# Swapping residues in a nanobody against a BrnT family toxin

The target is a bacterial BrnT family toxin.

Target sequence: MEIEWDEIKRFANLRKHGYDLAEAGMVFETPYLIDLDLRRDYGEDRWIVLGYLKGDLIVLVYTDRGEKARIISLRKATLKERRIYEKRITYRL

Starting nanobody, numbered sequentially along the chain: QVQLQESGGGLVQAGGSLRLSCAASGNIDSAVFVGWYRQAPGKERELVAGIGTFTPDDYADSVKGRFTISRDNAKNTVYLQMNSLKPEDTAVYYCAVGLLSGGRIGRYLAYWGQGTQVTVSS

Folding the sequences together gives this model.
């Protein structure tokens, strides 16, 4: 998957959350949950991913730009989100 | 391929309640979106309520506090509990499911039910 980001948002996300948007592709390399954000009736689809980045469970938000995924934010998952992840990640044979 | 069948619509007086059901023929447990839409005559189809795998339920402002979406994964069924119904809720209600398509994240196929009519009389 090809990714892109806004450099200003990249540095803001590092300062606020401690995660680098440029590393977002790693989230898709291990088991994850993914939902489509339903609030946008007239705009771009937003995708929300709950998965691991370097051993931390995180929430990734991105939009689909056809050829590339535009990374919007990365933050640490809450305890509630972690409980949901553990419950819904099913063992596959 | 998933087939969706809605049920539970009908005629109800204002202030009344209805519960819609959407039975899916295929597994929707991994769906990236499951929800209810509605379309009144001469209007565009609008999202009423949506439920994901981990994100909070989402509701149209016009139905918040009155409608509740839920899913029963064991029964492969989605529900919409509609309370305090108003005449403006009159519409055909559609169940919809989005499944990831192909090997590319961010692409999905939407599957739609045939719709169930809800009519709220004053």
């Amino acid at each position: 998957m090809e990714i892109e980001w806004d450099e200003i948002k990249r540095f803001a996300n590092l300062r606020k959350h401690g995660y680098d948007l440029a590393e977002a592709g790693m989230v898709f390399e291990t088991p994850y949950l993914i939902d489509l954000d339903l609030r946008r009736d007239y705009g771009e689809d937003r995708w929300i991913v709950l998965g691991y980045l370097k051993g931390d469970l995180i929430v990734l938000v991105y939009t689909d730009r056809g050829e590339k995924a535009r990374i919007i934010s990365l933050r640490k998952a809450t305890l509630k989100e972690r409980r949901i992840y553990e419950k819904r990640i099913t063992y596959r044979l | 391929q998933v087939q969706l069948q809605e049920s539970g619509g009908g005629l109800v007086q204002a202030g009344g309640s209805l519960r819609l059901s959407c039975a899916a023929s295929g597994n929707i447990d991994s769906a990236v979106f499951v929800g209810w839409y509605r379309q009144a005559p001469g209007k565009e189809r609008e999202l009423v309520a949506g439920i994901g795998t981990f994100t909070p339920d989402d509701y149209a402002d016009s139905v918040k506090g009155r409608f509740t979406i839920s899913r029963d994964n064991a029964k492969n069924t989605v529900y919409l509990q509609m309370n305090s119904l108003k005449p403006e809720d009159t519409a055909v209600y559609y169940c919809a499911v989005g499944l990831l398509s192909g090997g590319r994240i961010g692409r999905y196929l939407a599957y739609w039910g045939q719709g169930t009519q809800v009519t709220v009389s004053s």

All structures and binding effects here are computed; none come from measurements.

## 1. Positions 100 and 107

Q: Which way does affinity move with L to I at position 100 and R to L at position 107?

A: Sharply downward, in the prediction. In the starting nanobody, our baseline, CDR3 residue L100 rests on target W47, while R107 only grazes target W47 and D64. The variant has no reliable modelled placement, so contacts cannot tell us which swap is responsible.

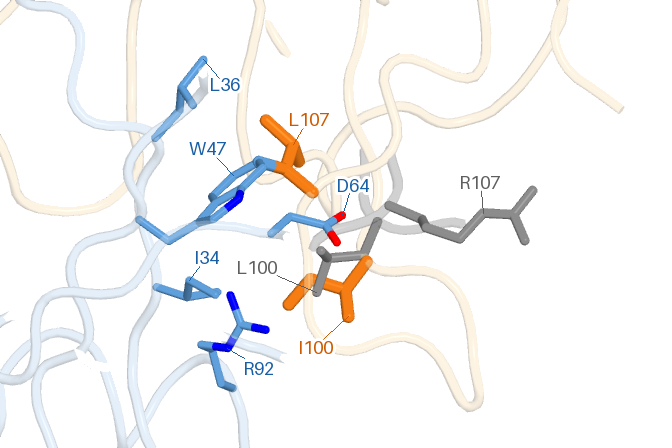
L to I at position 100 and R to L at position 107 near target W47 and D64, with old side chains gray, new ones orange and target residues blue. Throughout, dashed lines are the polar contacts of just the one model drawn; a bond that most other predictions lack is treated as absent in the text.

## 2. Positions 32 and 33

Q: Is a variant with V to I at position 32 and F to A at position 33 predicted to bind more strongly?

A: No, it is predicted to bind far more weakly. In CDR1, V32 makes a backbone-to-backbone hydrogen bond with target L36, and F33 covers target L36 and L38. The variant shifts, losing that bond, position 33's contact with L38, and binder D29's salt bridge to target R88. The baseline stands.

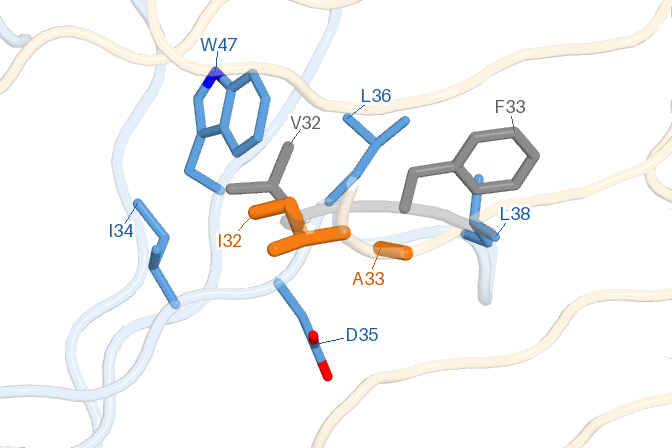
V to I at position 32 and F to A at position 33, with target I34, L36, L38 and W47.

## 3. Positions 33 and 108

Q: Does combining F to A at position 33 with Y to K at position 108 improve or worsen binding?

A: It worsens predicted binding. A33 still reaches target L36 and L38. In CDR3, K108 keeps contact with target L36 and forms a salt bridge with target D45, but gives up the tyrosine's contact with target W47. The new charge pair may not make up for removing aromatic surface, and neither swap is kept.

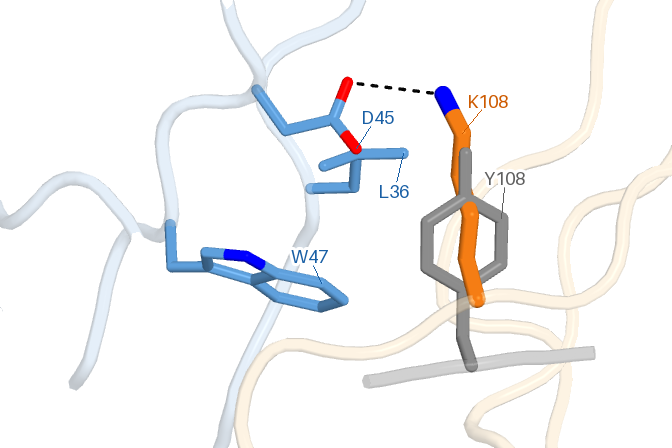
Y to K at position 108, with target L36, D45 and W47.

## 4. Positions 51 and 55

Q: Suppose we introduce I to F at position 51 and T to S at position 55. What happens to binding?

A: Predicted binding decreases. In CDR2, T55 hydrogen-bonds to target D35 and leans on target I48, whereas S55 makes a backbone hydrogen bond with target R88. F51 loses I51's faint contact with target L38. The nanobody also moves, breaking V32's backbone bond to target L36, and its new contacts apparently fail to compensate. The baseline is unchanged.

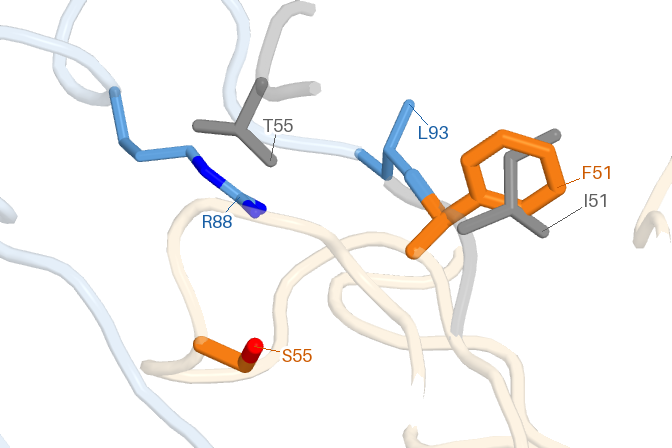
I to F at position 51 and T to S at position 55, with target R88 and L93 and the old binder overlaid on the new pose.

## 5. Positions 33 and 108

Q: In which direction do F to V at position 33 and Y to I at position 108 shift affinity?

A: Computed affinity falls steeply. The baseline's rings lie against target L36, L38 and W47. Smaller, branched side chains may cover that patch poorly despite being hydrophobic, but there is no dependable structure to confirm this. Both swaps are dropped.

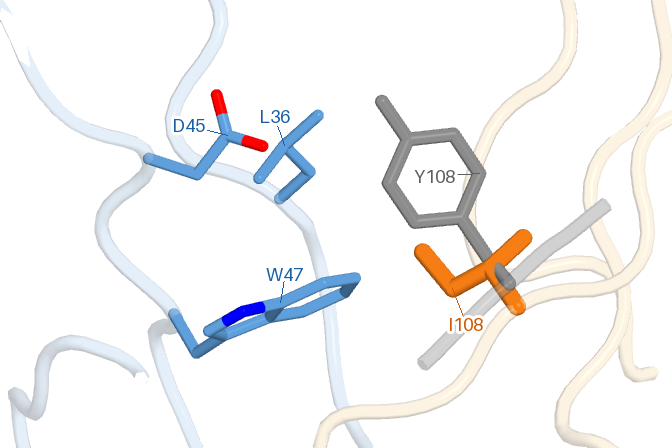
Y to I at position 108, with target L36, D45 and W47.

## 6. Positions 32 and 100

Q: Should we expect stronger binding from V to A at position 32 and L to F at position 100?

A: No, much weaker binding is expected. Binder V32 and L100 both sit against target W47. Shrinking one while enlarging the other could spoil the fit around that ring, though the variant's placement is too uncertain to say. The baseline holds.

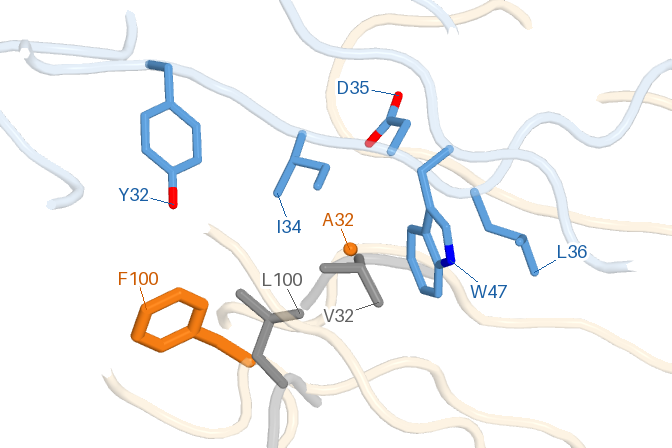
V to A at position 32 and L to F at position 100, with target I34, L36 and W47.

## 7. Positions 51 and 54

Q: Do I to T at position 51 and F to G at position 54 help or hurt?

A: They hurt predicted binding badly. Binder I51 only skims target L38, but F54 nestles among target L33, I34, D35, I48, V49 and L50. Glycine has no side chain to fill this largely hydrophobic site, a plausible cause even without a trustworthy model of the variant. Neither swap carries forward.

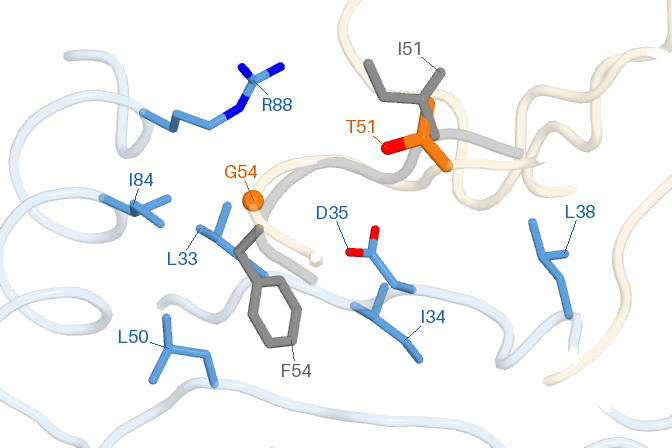
I to T at position 51 and F to G at position 54, overlaid on the earlier pose beside target L33, D35, L38 and L50.

## 8. Positions 54 and 107

Q: What happens to binding with F to Y at position 54 and R to N at position 107?

A: It decreases greatly in the prediction. Tyrosine would bring a hydroxyl into F54's greasy surroundings, which may be costly, while asparagine removes a charge at the interface's edge. No convincing complex emerges, and the two effects cannot be separated. We keep the baseline.

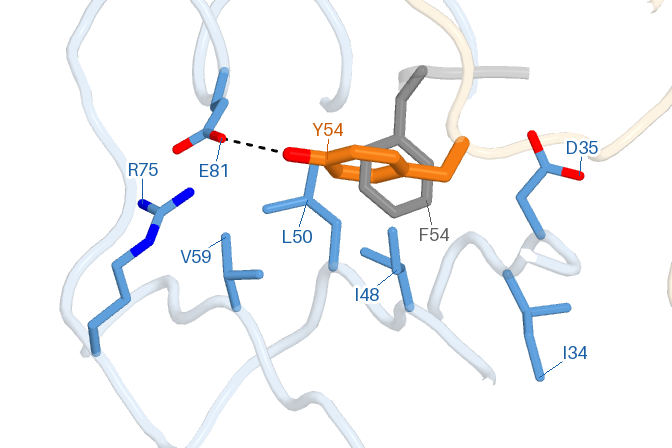
F to Y at position 54, with target I34, D35, I48 and L50.

## 9. Positions 50 and 53

Q: Where does affinity go after G to N at position 50 and T to V at position 53?

A: Far downward, as modelled. Binder position 50 stays marginal, brushing target R39 instead of L38. V53 retains a backbone bond with target D35 but lacks the hydroxyl for threonine's side-chain bond, which probably contributes. Binder D29's salt bridge and F33's contact with target L36 also disappear. The variant is set aside.

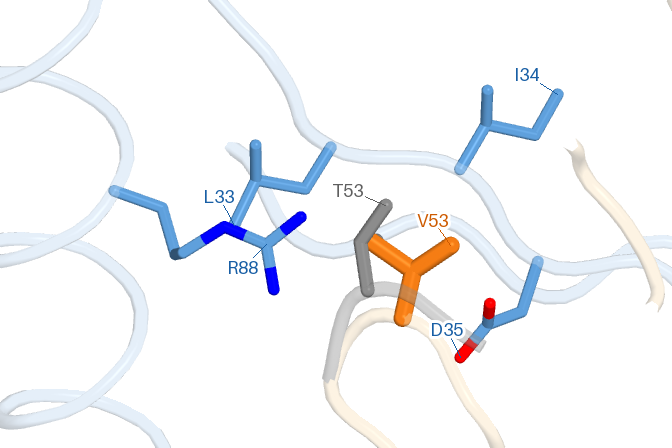
T to V at position 53, with target D35 and R88.

## 10. Positions 58 and 106

Q: Is binding predicted to strengthen with D to E at position 58 and G to A at position 106?

A: No, it is predicted to weaken. Where G106 hardly reaches the target, A106 meets target I34 and W47 and makes a backbone bond with target Y62. However, the longer E58 loses D58's hydrogen bond to the backbone of target R39, and binder R104 loses its bond to target G66. These and other losses seem to outweigh the gains, so the baseline stays.

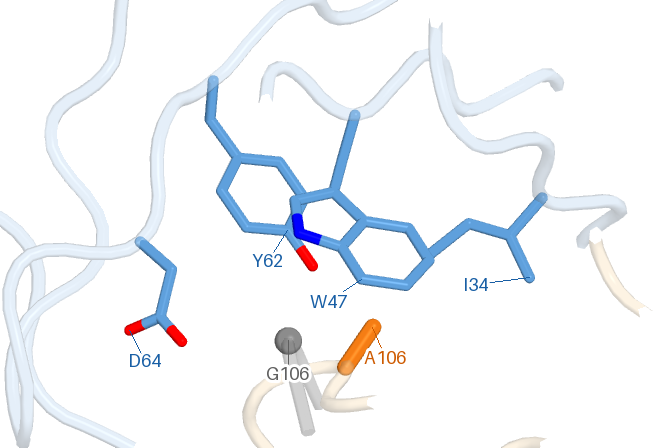
G to A at position 106, with target I34, W47, Y62 and D64.

## 11. Positions 32 and 33

Q: Does pairing V to I at position 32 with F to W at position 33 improve or worsen binding?

A: It severely worsens computed binding. Both swaps enlarge residues that already touch the target around L36, L38 and W47. Crowding is a reasonable guess, but the variant cannot be placed with confidence. Neither swap is retained.

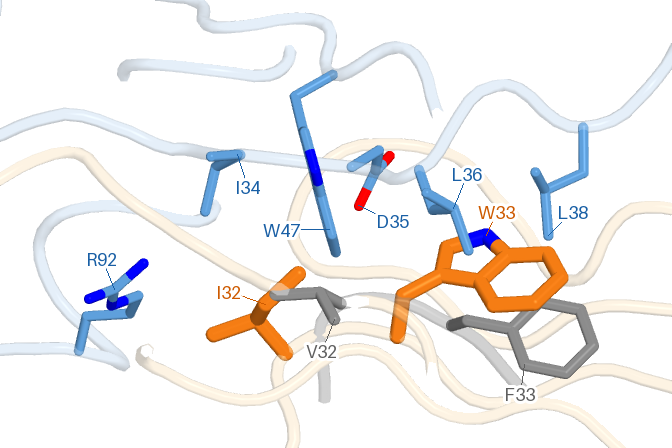
V to I at position 32 and F to W at position 33, with target L36, L38 and W47.

## 12. Positions 51 and 52

Q: Say we make I to T at position 51 and G to L at position 52. How does binding respond?

A: Predicted binding drops sharply. Binder I51 and G52 only brush target L38 and D35, respectively, and the variant yields no reliable arrangement. The contacts leave this result unexplained, and the starting design remains the baseline.

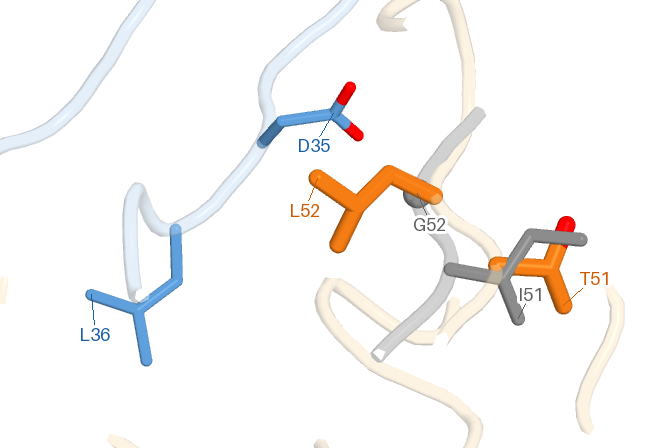
I to T at position 51 and G to L at position 52, with target D35 and L36.

## 13. Positions 51 and 108

Q: Which way do I to M at position 51 and Y to V at position 108 push affinity?

A: Downward, according to the prediction. M51 has no consistent target contact. V108 still touches target W47 but loses target L36, suggesting that valine is too short to span them as tyrosine does. Either swap could contribute, and both are discarded.

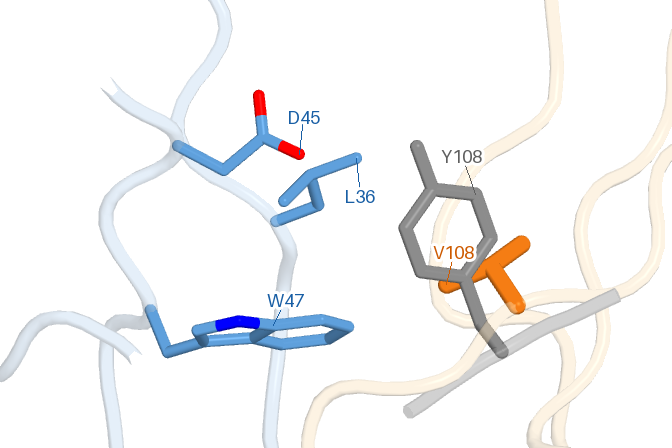
Y to V at position 108, with target L36, D45 and W47.

## 14. Positions 33 and 52

Q: Is a variant with F to A at position 33 and G to Y at position 52 predicted to bind more strongly?

A: Yes, it is predicted to bind more strongly. Unlike glycine, Y52 lies against target D35 and L38 and hydrogen-bonds to the L38 backbone. A33 keeps contact with target L38 but loses L36. The gain comes despite binder D29 losing its salt bridge and T55 losing contact with target I48.

Alanine at position 33 also appears in variants 2 and 3, so its effect may depend on its partner. Perhaps it makes room for the tyrosine here, though no variant isolates either swap. Both enter the new baseline.

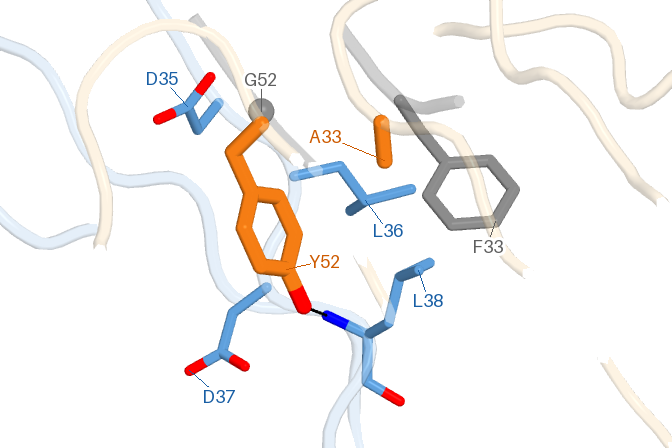
F to A at position 33 and G to Y at position 52, with target D35, L36, D37 and L38.

## 15. Positions 105 and 107

Q: Do I to V at position 105 and R to Q at position 107 improve or worsen binding?

A: They improve predicted binding. In CDR3, I105 touches target M1, F28 and Y62, while the smaller V105 keeps only F28. Q107, like the arginine before it, just grazes target W47. The contacts offer no clear reason for the gain. Both swaps join the baseline.

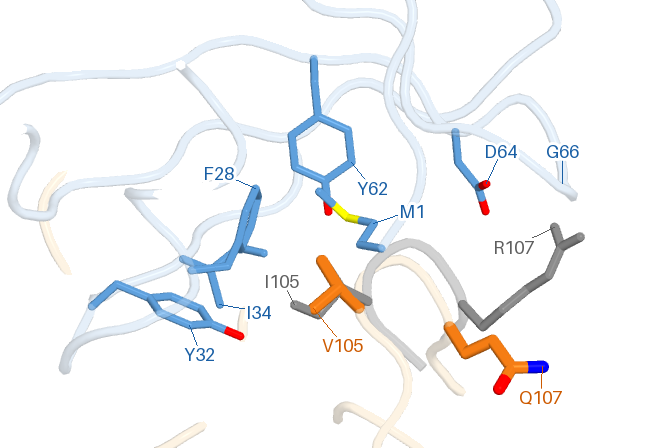
I to V at position 105 and R to Q at position 107, with target M1, F28, W47 and Y62.

## 16. Positions 32 and 100

Q: What happens if we add V to A at position 32 and L to Y at position 100?

A: Modelled binding decreases steeply. A32 preserves the backbone bond to target L36 but loses valine's contacts with target I34 and W47. Y100 touches both, where L100 touches only W47. As in variant 6, an aromatic ring at position 100 seems unable to stand in for valine at position 32, or may itself fit poorly. The baseline remains variant 15.

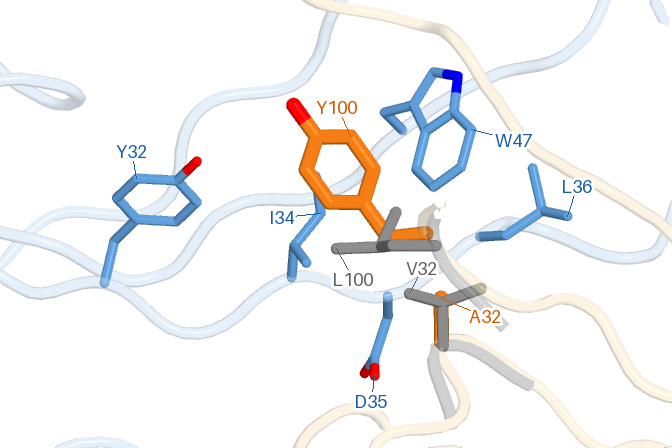
V to A at position 32 and L to Y at position 100, with target I34, L36 and W47.

## 17. Positions 30 and 98

Q: In which direction does affinity shift with S to D at position 30 and G to I at position 98?

A: Upward; predicted affinity rises. Position 30 in CDR1 makes no lasting target contact before or after. In CDR3, I98 reaches target L36, which glycine does not, while binder V32 stops packing against that leucine. The new hydrophobic contact is a plausible explanation, although an indirect effect of D30 cannot be excluded. Both swaps are kept.

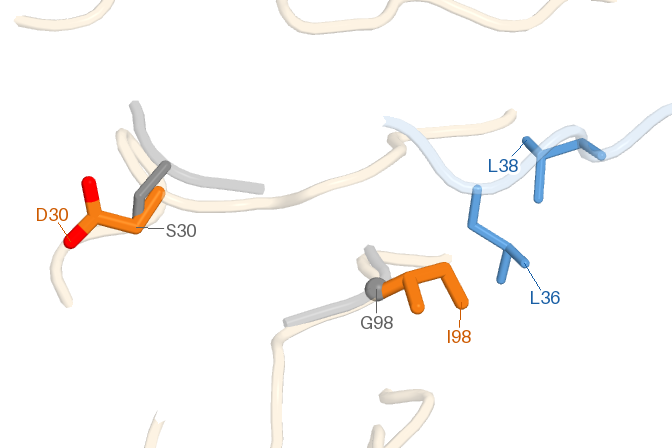
S to D at position 30 and G to I at position 98, with target L36 and L38.

## What this target wants

Variant 17 is the best design overall, with a confidently modelled interface and far better predicted binding than the start. It carries the new residues D30, A33, Y52, I98, V105 and Q107.

Final sequence: QVQLQESGGGLVQAGGSLRLSCAASGNIDDAVAVGWYRQAPGKERELVAGIYTFTPDDYADSVKGRFTISRDNAKNTVYLQMNSLKPEDTAVYYCAVILLSGGRVGQYLAYWGQGTQVTVSS

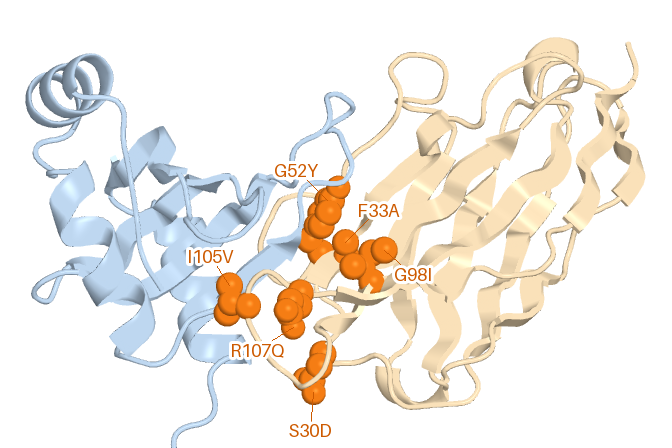
The final complex, with the target pale blue, the binder pale orange and side chains that differ from the start as orange spheres.

The predictions favor a CDR2 that combines hydrogen bonding with hydrophobic packing. Binder T53 and T55 offer hydroxyls to target D35, while F54 fills the site around target L33, I48 and L50. Y52, paired with a small A33, covers target L38 and bonds to its backbone. Nearby, binder D58 forms a salt bridge with target R39.

Around target L36 and W47, they favor hydrophobic side chains of the right size: aliphatic V32, I98 and L100, plus aromatic Y108, which also hydrogen-bonds to target D45. V32 supplies the backbone link to target L36, and V105 extends the nonpolar contact to target F28, Y32 and I34.

The predictions disfavor variants that resize V32, replace L100 or I51, remove Y108's ring, delete or hydroxylate F54's ring, or disturb the threonines at target D35. Since every swap comes paired with another, these preferences for individual positions remain inferences.